# Reshaping a minibinder against a Bacteroidales aspartyl protease

The binder covered an exposed strand of the target, an aspartyl protease from Bacteroidales, along with the neighboring strand and nearby loops. This surface offered backbone groups for strand pairing, tyrosines and valines for packing, and an acidic side chain. All structures and binding effects described here were predicted by computation, and none was measured.

Target sequence: MRYLFPILFLLGISISSCNQAKDKYDPYNTGTSNDSTEITNSSYFEIDFKKTEANVKNIHVKLNDAIGYDALFDTGCSGMMISELEKAELLKSKTLTNADYVGESYVTLADGSVITHPVYNLRSVSVIDKNGITHTLNDIYVTVAENPEADVIIGNAVIDNLAKNSYTVDLKNKVIKFE

Starting binder, 77 residues: MSVSRERARVELPAPSGEWRLTIEITAVRDESGAISMSAFGRFDVGSELDPEDIRVLRAQSVEAVEEALAALRRLLQ

Co-folded model of the target and the binder:
Amino acid sequence: MRYLFPILFLLGISISSCNQAKDKYDPYNTGTSNDSTEITNSSYFEIDFKKTEANVKNIHVKLNDAIGYDALFDTGCSGMMISELEKAELLKSKTLTNADYVGESYVTLADGSVITHPVYNLRSVSVIDKNGITHTLNDIYVTVAENPEADVIIGNAVIDNLAKNSYTVDLKNKVIKFE
Amino acid sequence: MSVSRERARVELPAPSGEWRLTIEITAVRDESGAISMSAFGRFDVGSELDPEDIRVLRAQSVEAVEEALAALRRLLQ
Repeated sequence: MRYLFPILFLLGISISSCNQAKDKYDPYNTGTSNDSTEITNSSYFEIDFKKTEANVKNIHVKLNDAIGYDALFDTGCSGMMISELEKAELLKSKTLTNADYVGESYVTLADGSVITHPVYNLRSVSVIDKNGITHTLNDIYVTVAENPEADVIIGNAVIDNLAKNSYTVDLKNKVIKFE
Repeated sequence: MSVSRERARVELPAPSGEWRLTIEITAVRDESGAISMSAFGRFDVGSELDPEDIRVLRAQSVEAVEEALAALRRLLQ
């Protein structure tokens, strides 16, 4: 039986716990973004948000220093997401190219089949605080949802890198305070 | 929910020559004992892929990942 032997070899190969040194490109362990970006956050800053009727908060972000989007602030999401619409707009702007394609994210369905979504590297994700100061993160992985009406989502890979210690949502003043 | 997290790494050669596909699998066991799986496939290709190469790699990767996930699920039972 030829098929059993190759399958056993594949399973045997899986014993390697070799990561590419760090968790730099693992979307589930991101947060070790590049350190070459000079976000000099020696102090506190605030970002305005808009609250939707579903009690969800949107912040304005600029991707690849090119296009601004109102993004869903979602601490329940580990990474960042855009739709095929935003991907197409970024490709058209030429600030995203096929060289930024990293690979695929895979999720199993209940029937055992696999859904896949493209993963790209966003060269930058920026927010402007209430004092007009830009805060920029570089080299953020983004998963591309097929539905062109899907939200742009800012998850923990961005949030946890904007905040050095903590963030506070001020509902009265509609700001997120980063410290 | 009791979270059990396991990583397995399956490295598969790219379909054509110098391409390499590295698959990292995350398995989570919830409080009911059910296992959910996701994976990230990094294409280590050394050069920019054109759209046709991306399409080919995506199609090939789905089949390889399905096989790897099925095998890992059997091991984790």

The binder's third strand paired with the target between Val102 and Thr108, while its helix lay over target Glu104, Tyr106, Val114 and Thr116. Each trial changed the current lead, initially this starting design, and was compared with it.

## Trial 1

P51A+R58A changed the binder's helix, where Pro51 grazed target Asn98, and Arg58 formed a salt bridge with target Glu104 and packed against Pro118. The variant ranked far lower. It had no reliable pose, plausibly because the charge pair was gone, although the proline change may have contributed.

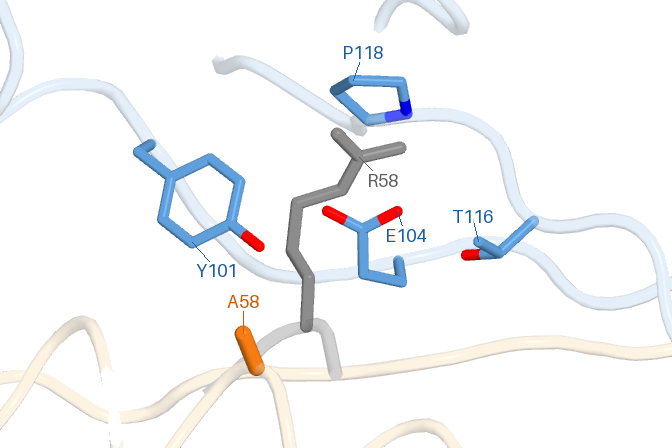
R58A overlaid on the earlier pose near target Glu104 and Pro118, with the old side chain gray, the new one orange and target residues blue. Here and below, any dashes link polar atoms that lie close in one sampled model; the discussion ignores those that don't recur across predictions.

## Trial 2

R42A+V62L replaced a strand arginine that brushed target Tyr25 and Val102, and a helix valine resting on target Thr116. The ranking was essentially unchanged, and the lead stayed. Ala42 packed on target Tyr25 and Leu62 reached target Tyr106 and Val114, but binder Ser61 and Glu66 lost contacts. Gains and losses may have canceled.

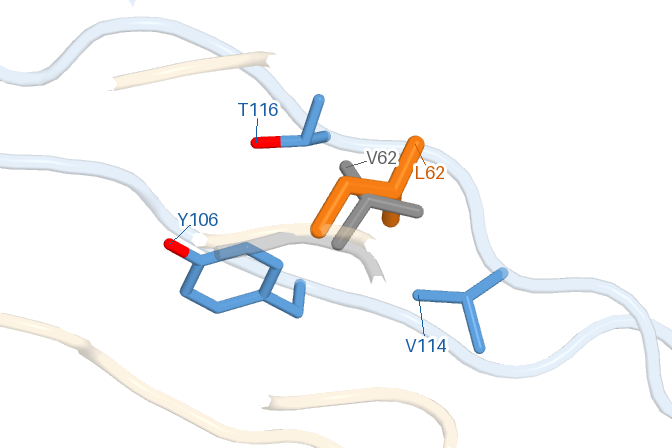
V62L beside target Tyr106, Val114 and Thr116.

## Trial 3

S61I replaced a helix serine that packed against target Tyr106 and hydrogen-bonded to it. The change was predicted to impair binding severely. No dependable pose emerged, suggesting that a branched side chain did not fit so close to the ring.

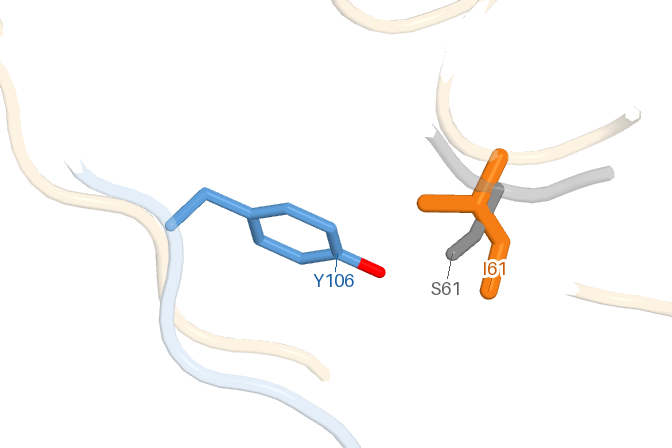
S61I overlaid on the earlier pose beside target Tyr106.

## Trial 4

In S38F+F40V+R58L+A71W, binder Phe40 had packed on target Pro27, Val102, Val119 and Tyr141, and Arg58 had paired with target Glu104. Binder Ser38 had only skimmed target Tyr106, and Ala71 had no lasting contact. This design scored far below the lead. Its placement was uncertain; losing the aromatic ring and the salt bridge were both plausible causes.

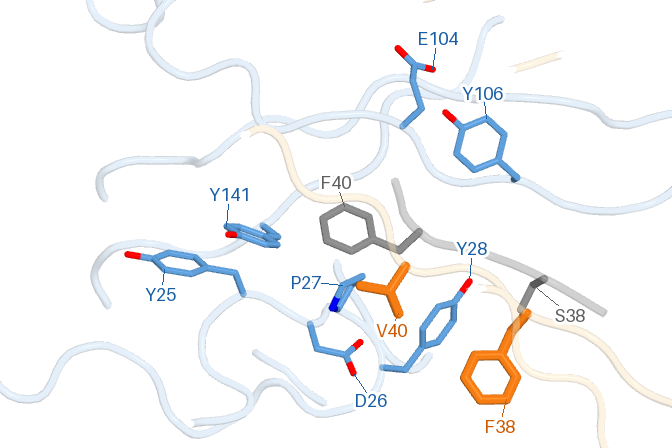
F40V and S38F overlaid on the earlier pose near target Pro27, Tyr106 and Tyr141.

## Trial 5

R9V changed a residue in the binder's first strand that had no steady hold on the target. The variant ranked about level and was not kept. Val9 made no steady contact either, and a shift in pose cost binder Glu66 its hydrogen bond to the target Val114 backbone.

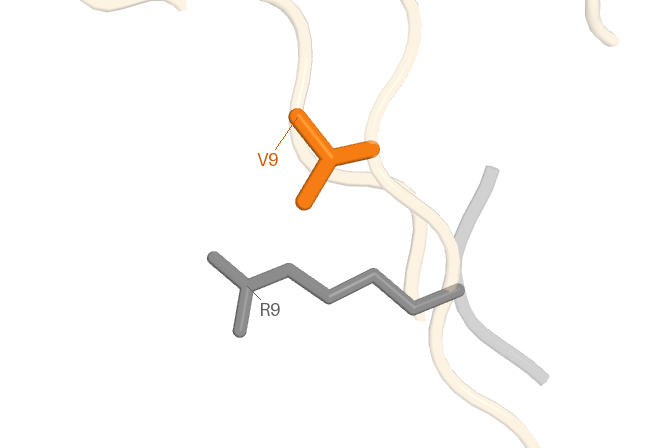
R9V with the old binder overlaid on the new pose, and no target residue near enough to draw.

## Trial 6

E24D+L69F altered binder Glu24, a strand residue near the like-charged target Asp26, and Leu69, a helix residue just reaching target Thr108 and Val114. Predicted affinity increased, and the variant became the current lead.

The shorter Asp24 no longer approached the target's charge, while Phe69 packed on both target Thr108 and Val114. As the pose adjusted, binder Arg42 gained a hydrogen bond to target Tyr141, and binder Met37 lost its hold on target Thr108. Reduced repulsion, fuller packing or both could explain the gain.

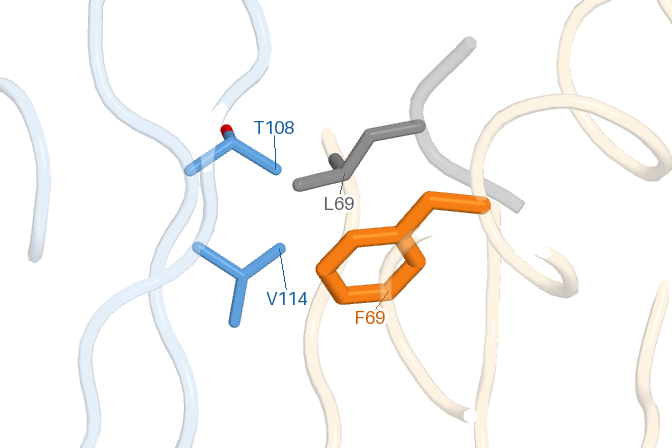
L69F beside target Thr108 and Val114.

## Trial 7

A39V+F43I changed the binder's pairing strand. Ala39 had packed on target Tyr106 and bonded to its backbone; Phe43 had covered target Tyr101, Val102 and Gly103. The pair ranked much worse. Val39 lost the backbone bond, and Ile43 no longer reached target Gly103. Although β-branched residues generally suit strands, these may have disturbed the close fit between the chains.

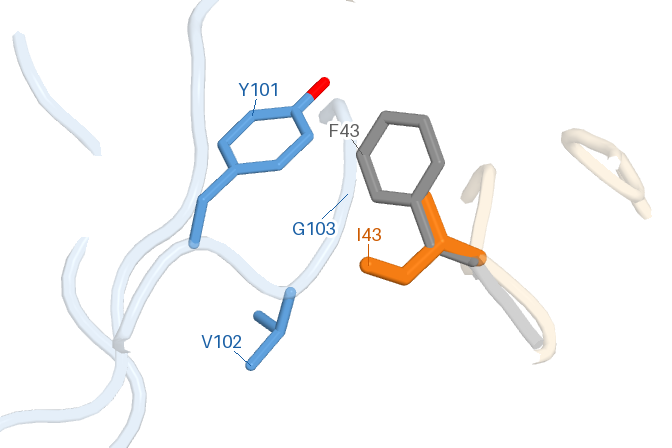
F43I near target Tyr101, Val102 and Gly103, with the old binder overlaid on the new pose.

## Trial 8

S38N+R58G replaced binder Ser38, now without a steady contact, and Arg58, the partner of target Glu104. The design ranked lower. Asn38 merely grazed target Pro27, Gly58 held nothing, and binder Val62 slipped off target Thr116. The missing salt bridge was a likely cause, and glycine may also have loosened the helix.

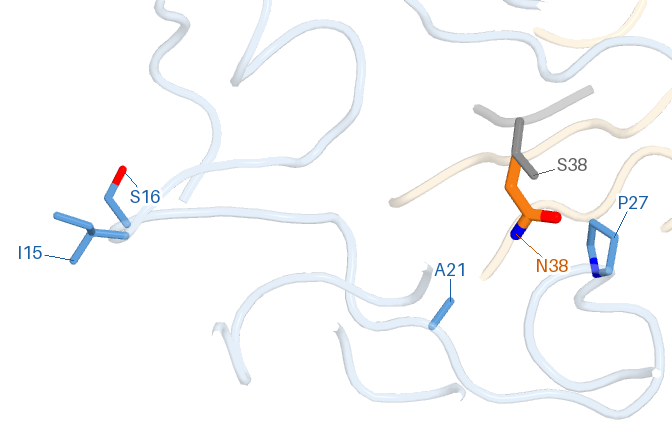
S38N near target Ile15, Ser16, Ala21 and Pro27.

## Trial 9

M37R+R58Y exchanged a strand methionine lacking steady contacts and the arginine bridged to target Glu104. Predicted affinity decreased sharply. The binder took a different pose, with Arg37 unengaged and Tyr58 against target Glu104 and Tyr106. Aromatic packing apparently did not replace the charge pair, though the changes were not tested separately.

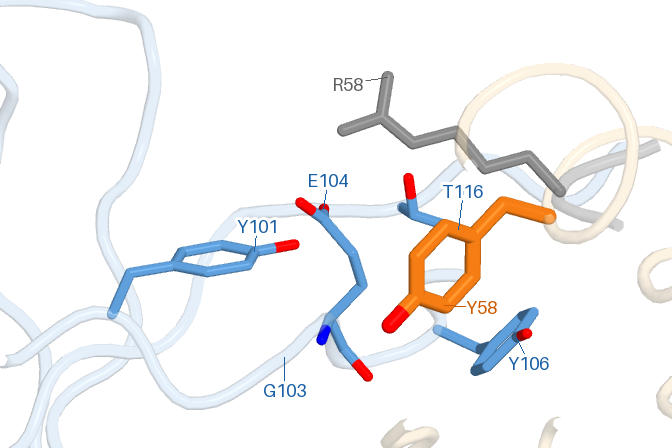
R58Y near target Glu104 and Tyr106, with the old binder overlaid on the new pose.

## Trial 10

A39E+R58L changed the binder alanine lying against target Tyr106 and the arginine paired with target Glu104. The result scored well below the lead, by a large margin. No pose could be trusted. Adding an acid while removing a positive charge probably suited this region poorly, and the glutamate may also have crowded the strand.

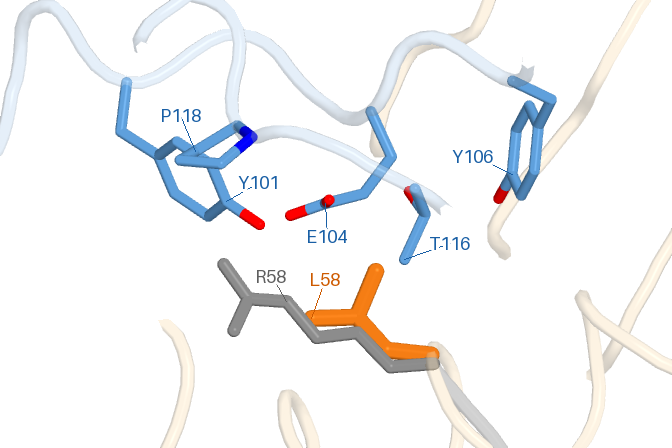
R58L overlaid on the earlier pose near target Glu104 and Tyr106.

## Trial 11

S61N swapped the binder serine touching target Tyr106 for a larger polar residue. It ranked far worse. As with isoleucine, there was no convincing pose. Asparagine can form hydrogen bonds, so size seemed the likelier shared problem.

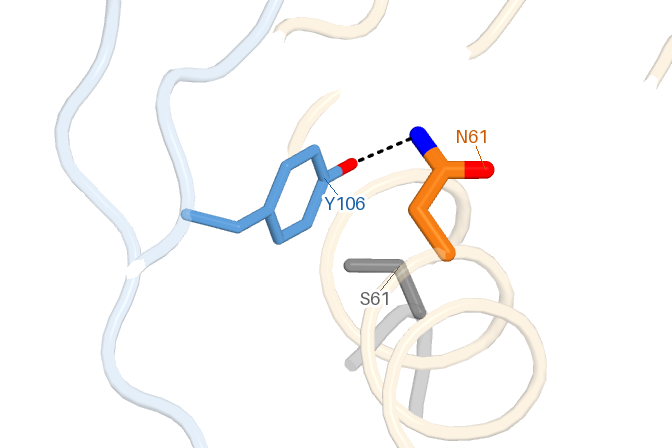
S61N beside target Tyr106.

## Trial 12

R58M put a long, neutral side chain in place of the binder arginine that packed and paired with target Glu104. This single change was predicted to impair binding. Met58 kept the packing but not the salt bridge, and binder Val62 left target Thr116. This was the clearest evidence that arginine's charged group mattered beyond its length.

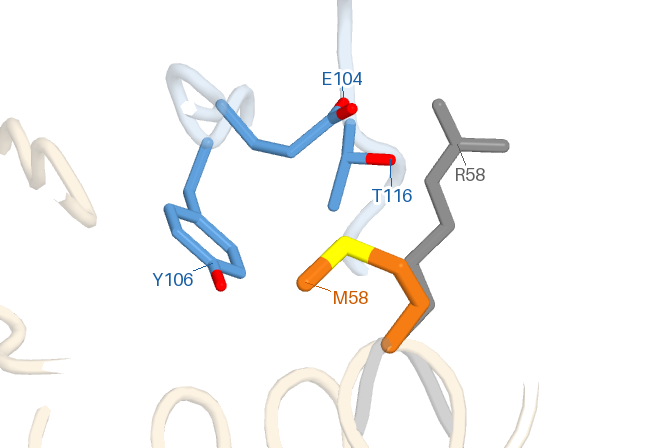
R58M near target Glu104, Tyr106 and Thr116, with the old binder overlaid on the new pose.

## Trial 13

G41D+R42T+R58T+E66Y spanned strand and helix. Binder Gly41 had bonded to the target Glu104 backbone, and Arg58 to its side chain. Binder Arg42 had contacted target Val102 and Tyr141, and Glu66 had contacted target Val114. The variant ranked far lower. Its pose was unresolved, and no single change could be blamed, although a new acid near target Glu104 might have compounded the lost salt bridge.

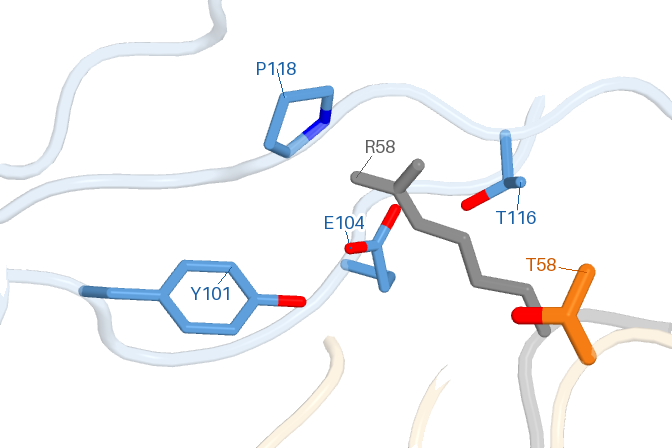
R58T overlaid on the earlier pose near target Tyr101 and Glu104.

## Trial 14

V28E introduced a charge in the binder's second strand, where the valine had no persistent target contact. It scored about the same, so the lead was retained. Glu28 found no steady partner either, consistent with a position outside the main interface.

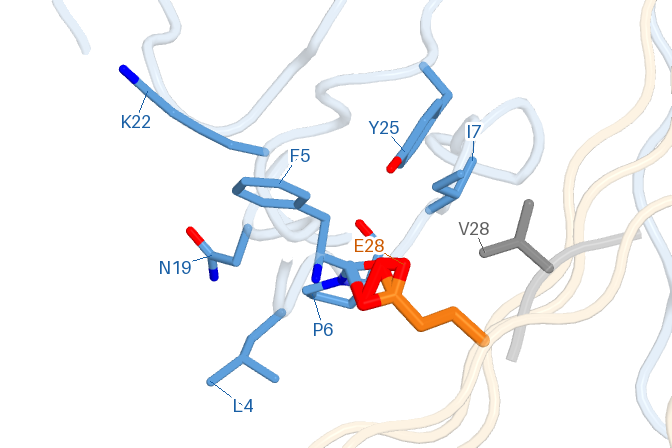
V28E with target Leu4, Phe5, Lys22 and Tyr25.

## Trial 15

In L21Y+L49K+V62L+E66R, binder strand residue Leu21 had brushed target Tyr106, and loop residue Leu49 had packed on target Tyr101. On the helix, Val62 had touched target Val114 and Thr116, while Glu66 had packed on target Val114 and bonded to its backbone. The combination scored above the current lead and replaced it.

Tyr21 hydrogen-bonded to target Tyr106 and the Glu104 backbone, and Leu62 spread across target Tyr106, Val114, Ile115 and Thr116. Arg66 kept only the packing, and Lys49 hardly touched target Tyr101. The added contacts probably outweighed the losses, but none could be credited alone; V62L had earlier brought no gain alongside R42A.

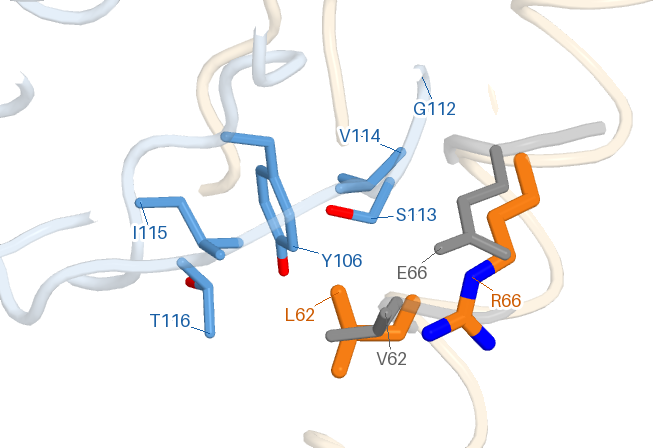
V62L and E66R near target Tyr106, Val114, Ile115 and Thr116.

## Trial 16

S61G removed the binder side chain that packed on and hydrogen-bonded to target Tyr106. The change was predicted to improve binding, and it was carried forward.

Gly61 only grazed the tyrosine. In the shifted pose, binder Met37 packed on target Thr108 and binder Arg58 gained a hydrogen bond to target Tyr101, while binder Tyr21 lost some contacts. Together with the isoleucine and asparagine results, this suggested that room for the target's ring mattered more than serine's hydrogen bond.

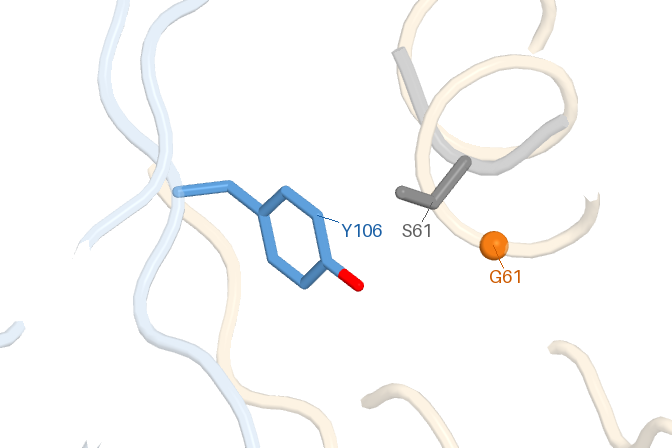
S61G beside target Tyr106.

## Trial 17

R7K+E11K+S38N+F40S changed the binder's first and third strands. Arg7 had grazed target Leu4, Glu11 had no steady contact, Ser38 had skimmed target Tyr106 and Val107, and Phe40 had packed on target Val102, Val119 and Tyr141. The design ranked much lower. In a different pose, neither lysine engaged, and Asn38 and Ser40 made only glancing contacts. Losing the phenylalanine's hydrophobic packing was the likeliest cause, though it was not isolated.

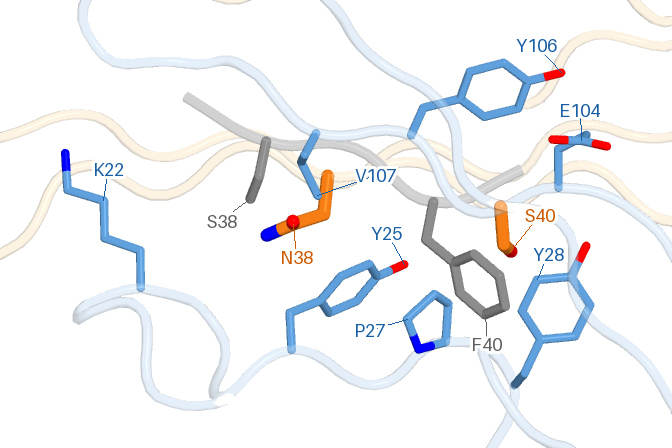
F40S and S38N near target Pro27, Glu104, Tyr106 and Val107.

## The resulting design

The best design came from trial 16 and carried L21Y+E24D+L49K+S61G+V62L+E66R+L69F. It ranked far above the start, with a confidently predicted interface.

Final binder: MSVSRERARVELPAPSGEWRYTIDITAVRDESGAISMSAFGRFDVGSEKDPEDIRVLRAQGLEAVREAFAALRRLLQ

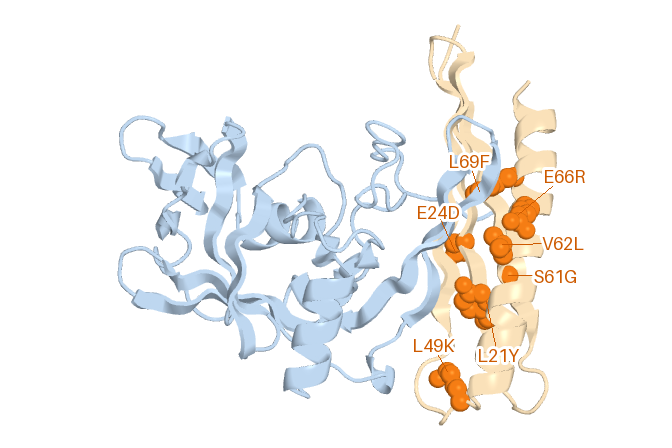
The whole final complex, with the target pale blue, the binder pale orange and side chains that differ from the start as orange spheres.

## What this target wants from a binder

The predictions favored a strand paired with target Val102, Glu104 and Tyr106 through the backbones of binder Phe43, Gly41 and Ala39. Small residues at binder 39 and 41 went with aromatic rings at 40, over target Val102, Val119 and Tyr141, and at 43, over target Tyr101. These positions were changed only in combinations, so their individual requirements remained tentative.

On the binder's helix, the best-supported preferences were arginine at 58, pairing with target Glu104, and glycine at 61, leaving room for target Tyr106. Binder Leu62 and Phe69 supplied hydrophobic packing around target Val114, and binder Tyr21 added a hydrogen bond to target Tyr106; each arrived with other changes.

The predictions argued against neutral replacements for binder Arg58 and residues larger than serine at 61. Less directly, they argued against shrinking binder Phe40, crowding the paired strand, or bringing acids close to target Asp26 and Glu104.